Client: The site on this YjfA family protein from Fictibacillus mixes aromatic rings and an exposed glycine with acidic and basic side chains. How does a nanobody cover the greasy parts while satisfying the polar ones?

The target sequence: MRWSTGCSKDARTVRSVDIVCEETDLVRGEVYIRHSNKCHASWAQVYFGFPLEKGETGNAEIRQFDSHKIFMRLYDCASPGGNGKVSPGQLSCYSAMVNNPAGNYARAQGVWSKNGIYFWGFGNTSYY

The starting nanobody: QVQLQESGGGLVQPGGSLRLSCAASGSVSSILGMGWYRQPPGKQREWVATILRSGKKFYADSVKGRFAISRDNAKNTVYLQMNDLKPEDTAVYYCNAMTYEGESWGQGTQVTVSS

Consultant: We can compare each variant with the incumbent, the best design so far. All structures and binding outcomes here come from computation, with nothing measured at the bench. Numbering runs sequentially along each chain, without an antibody scheme, and every substitution is in the binder.

Client: I'd welcome your opinion on whether G33L pushes affinity up or down.

Consultant: Down, by prediction. This CDR1 glycine only grazes target Y47. Leucine packs against that ring, but binder L52 loses its contact with it, and binder L32 loses target Y32 and Q45. The added bulk seems to displace its neighbours.

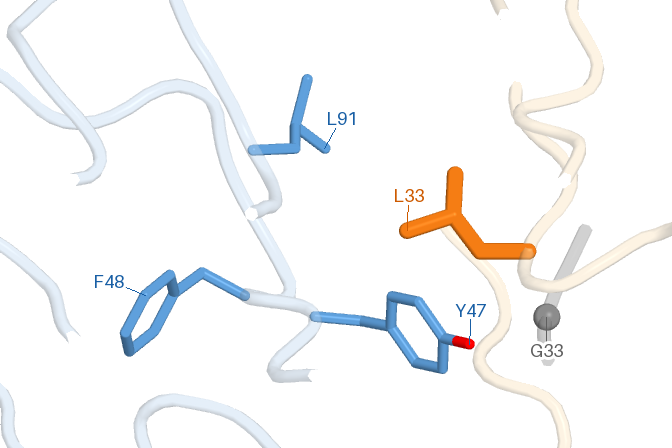
G33L, with the old residue in gray, the new in orange, and target Y47, F48 and L91 in blue. Here and below, any dashes link polar atoms that lie close in one sampled model; the description keeps to bonds found in a majority of the models.

Client: State whether E101R is favourable or unfavourable.

Consultant: Neither; it looks neutral in the model. In CDR3, E101 hydrogen-bonds to target S8, while arginine finds no lasting partner. That bond apparently contributes little.

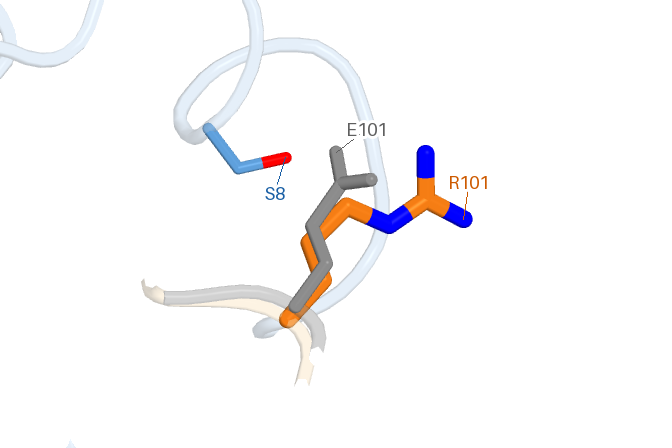
E101R beside target S8.

Client: Suppose L32F were introduced. What would happen to binding?

Consultant: It is predicted to weaken. This CDR1 leucine rests against target Y32, Q45 and Y47. With phenylalanine the binder cannot be placed reliably, so a ring being too large here is only an inference.

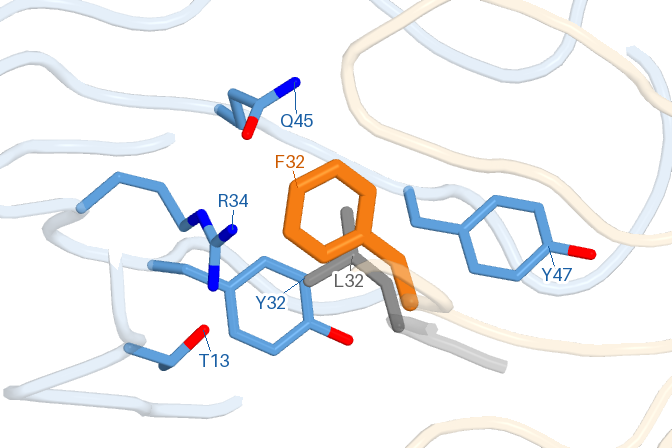
L32F with target T13, Y32, R34, Q45 and Y47.

Client: Comment on whether L32Y/S54K favours or disfavours binding.

Consultant: It strongly disfavours predicted binding. The pair replaces that same leucine and a CDR2 serine that hydrogen-bonds to target E30 through both backbone and side chain. No dependable pose emerges, and I cannot divide the blame between them.

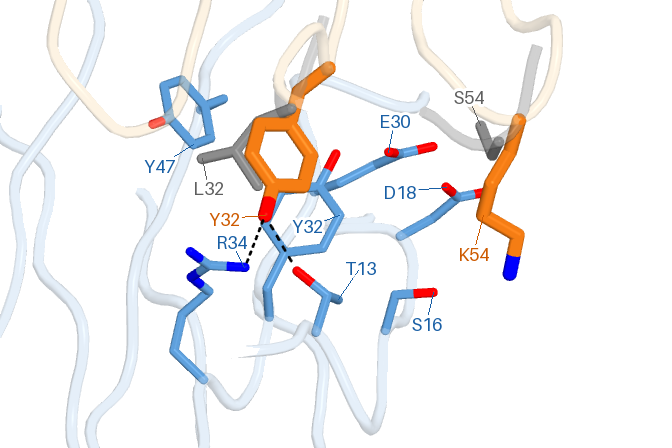
L32Y/S54K with target T13, S16, D18, E30, Y32, R34 and Y47.

Client: Does E101D push affinity up or down?

Consultant: Neither direction, the prediction suggests. The shorter acid trades the hydrogen bond to target S8 for a glancing contact, while binder L32 picks up target R34. The starting design remains the incumbent.

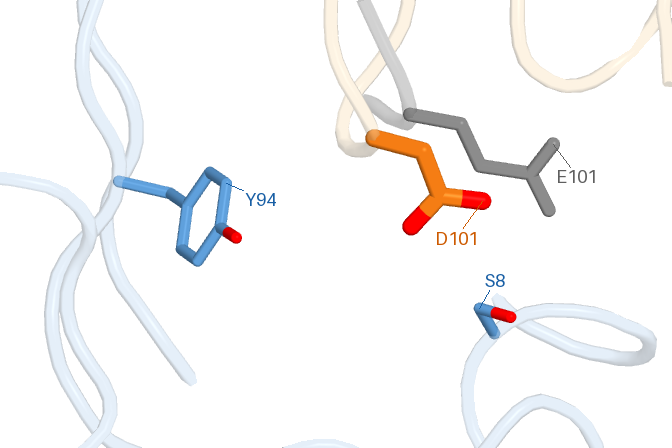
E101D near target S8 and Y94.

Client: Is S29T favourable or unfavourable?

Consultant: Neither, as computed. Serine and threonine both lack a persistent target contact at this CDR1 position, so the extra methyl presumably has nothing to press against.

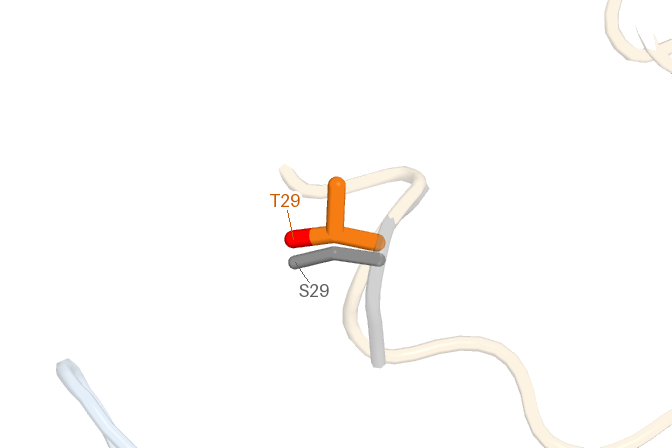
S29T, with no target residue close enough to draw.

Client: What would happen with S54Y?

Consultant: Binding is expected to weaken sharply. Serine's hydrogen bonds to target E30 give way to a complex too uncertain to read. Tyrosine also has a hydroxyl, but carries it at the end of a large ring, probably too far out to do the same job.

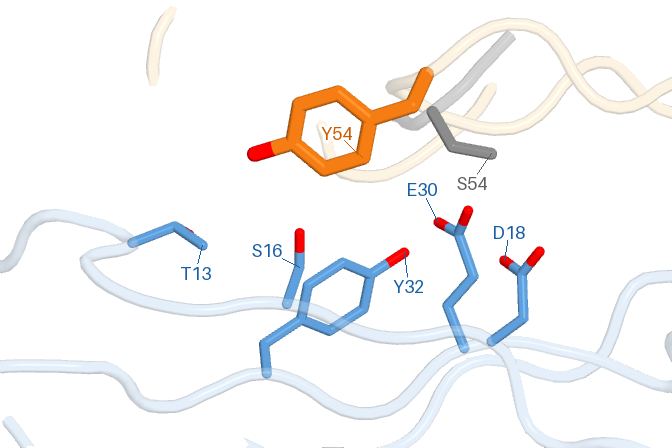
S54Y with target T13, S16, D18, E30 and Y32.

Client: Does K56N favour or disfavour binding?

Consultant: It greatly favours predicted binding, and this variant becomes the incumbent. The CDR2 lysine forms a salt bridge with target D18 and lies against target V27. Asparagine keeps the V27 contact and hydrogen-bonds to both target D18 and E30. Backbone hydrogen bonds also appear from binder R53, T99 and Y100 to target E30, Y47 and Q45 respectively, though binder M98 loses target S92. I infer that the short amide lets both loops seat better, outweighing a salt bridge, which is often worth little when exposed to water.

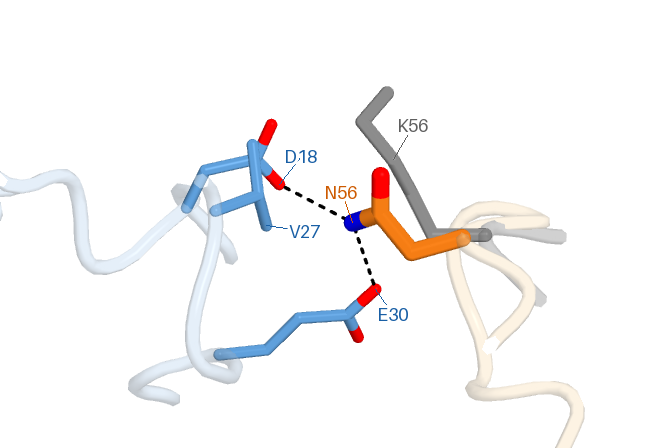
K56N with target D18, V27 and E30.

Client: On that background, which way does E101T push affinity?

Consultant: Neither way, in the model. Glutamate's hydrogen bond and packing with target S8 disappear, and threonine makes no regular contact instead. As with arginine and aspartate, the loss seems harmless.

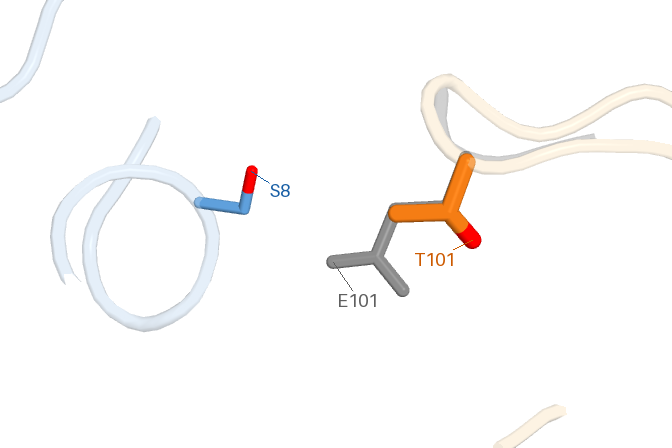
E101T beside target S8.

Client: State whether K57L/E103Q is favourable or unfavourable.

Consultant: Favourable, by prediction, so both join K56N in the incumbent. Position 57 in CDR2 has no stable target contact before or after. In CDR3, E103 brushes target Y47 and L91, and glutamine brushes only L91. Binder S54 gains a hydrogen bond to target S16, but the contacts don't clearly explain the gain, and neither substitution can be credited alone.

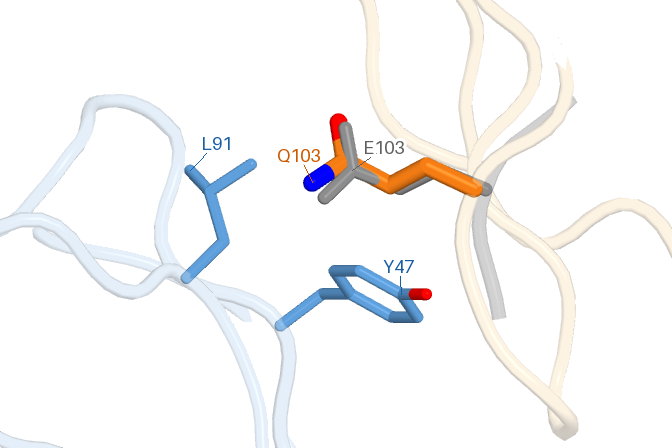
E103Q with target Y47 and L91.

Client: Suppose L32G/T50Y were introduced. What then?

Consultant: Modelled binding would fall steeply. Glycine makes a backbone hydrogen bond to target Y32 but gives up leucine's packing against target Y32 and Y47. In CDR2, T50 sits against target G49 and hydrogen-bonds to its backbone, whereas tyrosine only skims target G49 and L91. Binder Y100 also shifts its backbone bond from target Q45 to Y47. Either substitution, or both, could be responsible.

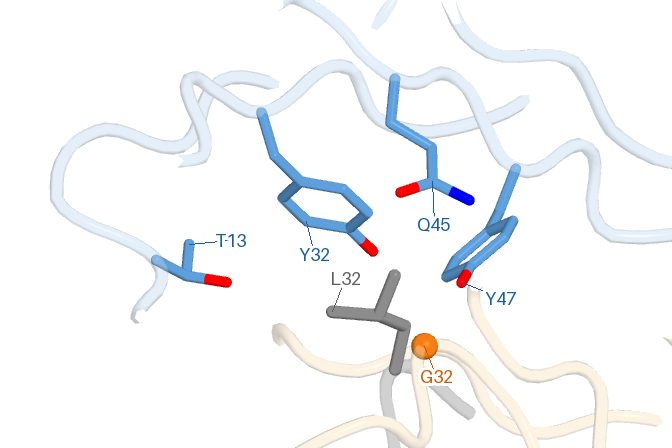
L32G with target T13, Y32, Q45 and Y47.

Client: Comment on whether Y100M favours or disfavours binding.

Consultant: It does neither in the prediction, so tyrosine stays. Both residues at this CDR3 position touch target S8 and R34 and make a backbone bond to target Q45. Methionine loses the hydrogen bond to the target S8 backbone but reaches target W3 and A11, while binder L32 adds a backbone bond to target Y32. The exchanges may simply balance.

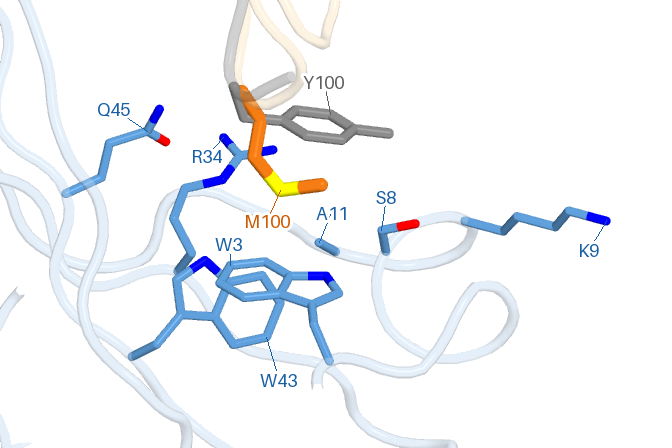
Y100M with target W3, S8, K9, A11, R34, W43 and Q45.

Client: Your opinion on L52K: affinity up or down?

Consultant: Far down, as computed. This CDR2 leucine covers target G29, E30, Y47 and G49, and the lysine variant has no trustworthy placement. Burying a charge there probably costs more than the nearby glutamate can repay.

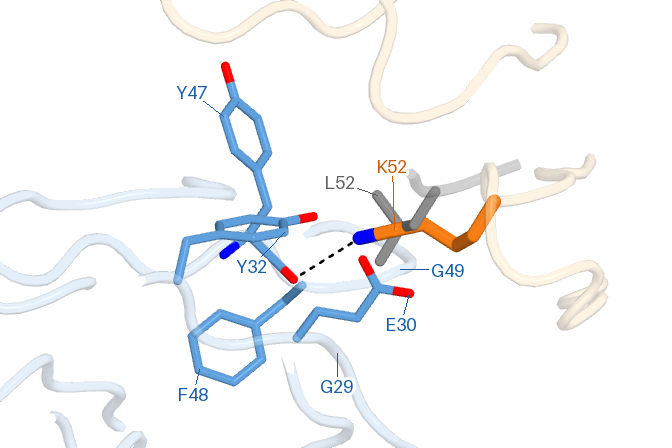
L52K with target G29, E30, Y32, Y47, F48 and G49.

Client: Is S54P favourable or unfavourable?

Consultant: Very unfavourable, by prediction. In the incumbent, serine hydrogen-bonds to target S16 and, through its backbone, to target E30. The proline variant's pose is unresolved, but proline has neither a hydroxyl nor a backbone NH, and its ring may distort the loop.

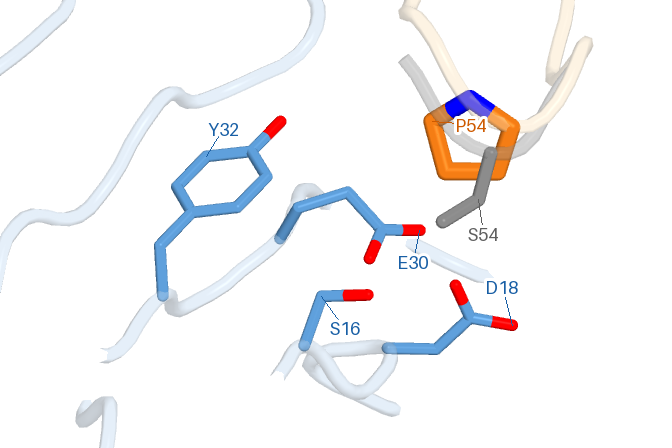
S54P with target S16, D18, E30 and Y32.

Client: What would L32I do to binding?

Consultant: Little change is expected, and leucine stays. Isoleucine keeps the packing against target Y32 and Y47, suggesting that a similarly sized aliphatic group suffices. Elsewhere, binder Y100 swaps a hydrogen bond to the target S8 backbone for one to target T13, and binder R53 and S54 lose bonds to target E30 and S16 respectively.

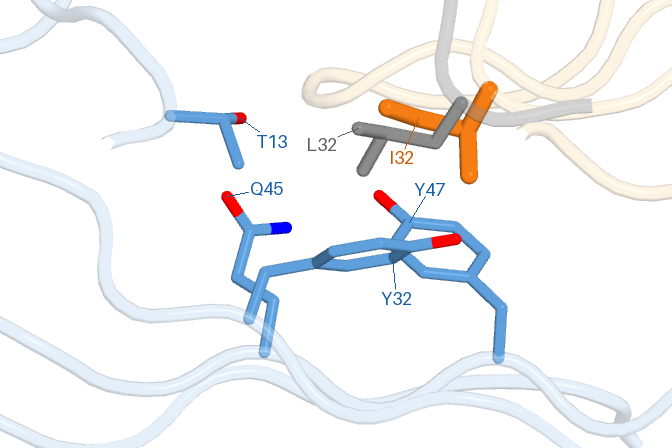
L32I with target T13, Y32, Q45 and Y47.

Client: Comment on whether L52F favours or disfavours binding.

Consultant: It favours predicted binding and is carried forward. Phenylalanine keeps leucine's contacts with target E30, Y47 and G49, and exchanges target G29 for F48. Binder framework Y37 now meets target P51, and binder Y100 gains target Y32 and a hydrogen bond to target T13, while binder R53 loses target T13, E30 and Y32. Given the lysine result, this patch seems to prefer a nonpolar group, and a flat ring may cover it better.

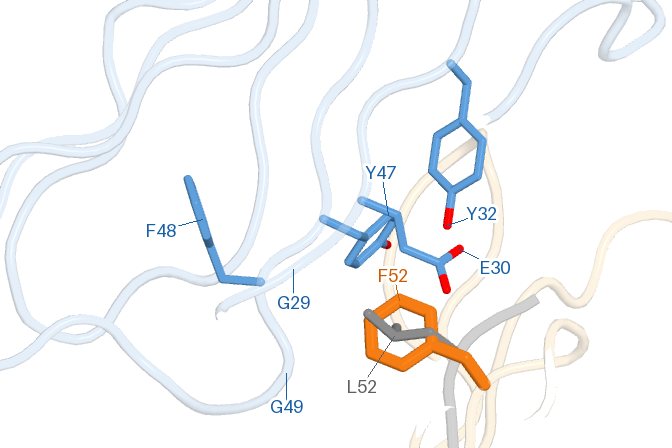
L52F with target G29, E30, Y32, Y47, F48 and G49.

Client: Which design comes out best overall?

Consultant: The one carrying L52F/K56N/K57L/E103Q. It is predicted to bind far better than the start, with a confidently modelled interface.

Its sequence: QVQLQESGGGLVQPGGSLRLSCAASGSVSSILGMGWYRQPPGKQREWVATIFRSGNLFYADSVKGRFAISRDNAKNTVYLQMNDLKPEDTAVYYCNAMTYEGQSWGQGTQVTVSS

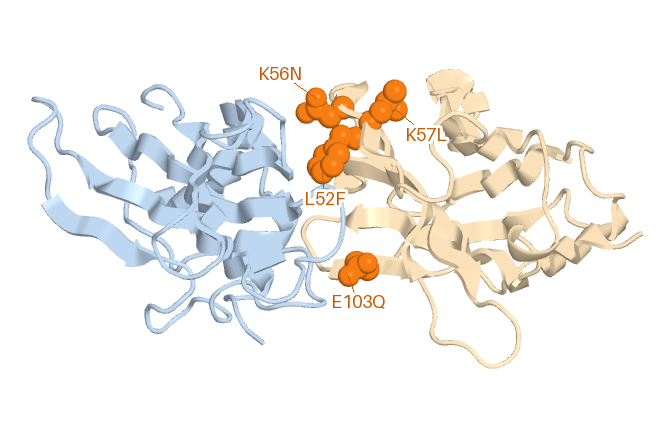
The final complex, with the target pale blue, the binder pale orange and the L52F/K56N/K57L/E103Q side chains as orange spheres.

Client: What does this target want from a binder?

Consultant: The predictions favour a CDR2 that pairs nonpolar cover with compact polar groups. That means phenylalanine at binder position 52 over target Y47 to G49, serine at 54 beside target E30, and asparagine at 56 linking target D18 and E30. In CDR1, they favour leucine or isoleucine at 32, against target Y32 and Y47.

Around these, binder T50 bonds to the target G49 backbone, binder Y37, W47 and F58 between them cover target F50 and P51, and the CDR3 backbone bonds to target Q45 and Y47, though no variant isolates those contacts. Binder L57 and Q103 are supported only as a pair, and positions 29, 100 and 101 tolerate the substitutions tried.

The predictions argue against bulk at binder position 33, an aromatic ring at 32, tyrosine or proline at 54, and the L32G/T50Y combination. They also caution against choosing lysine just because a target acid is near: at both 52 and 56, an uncharged side chain fares far better.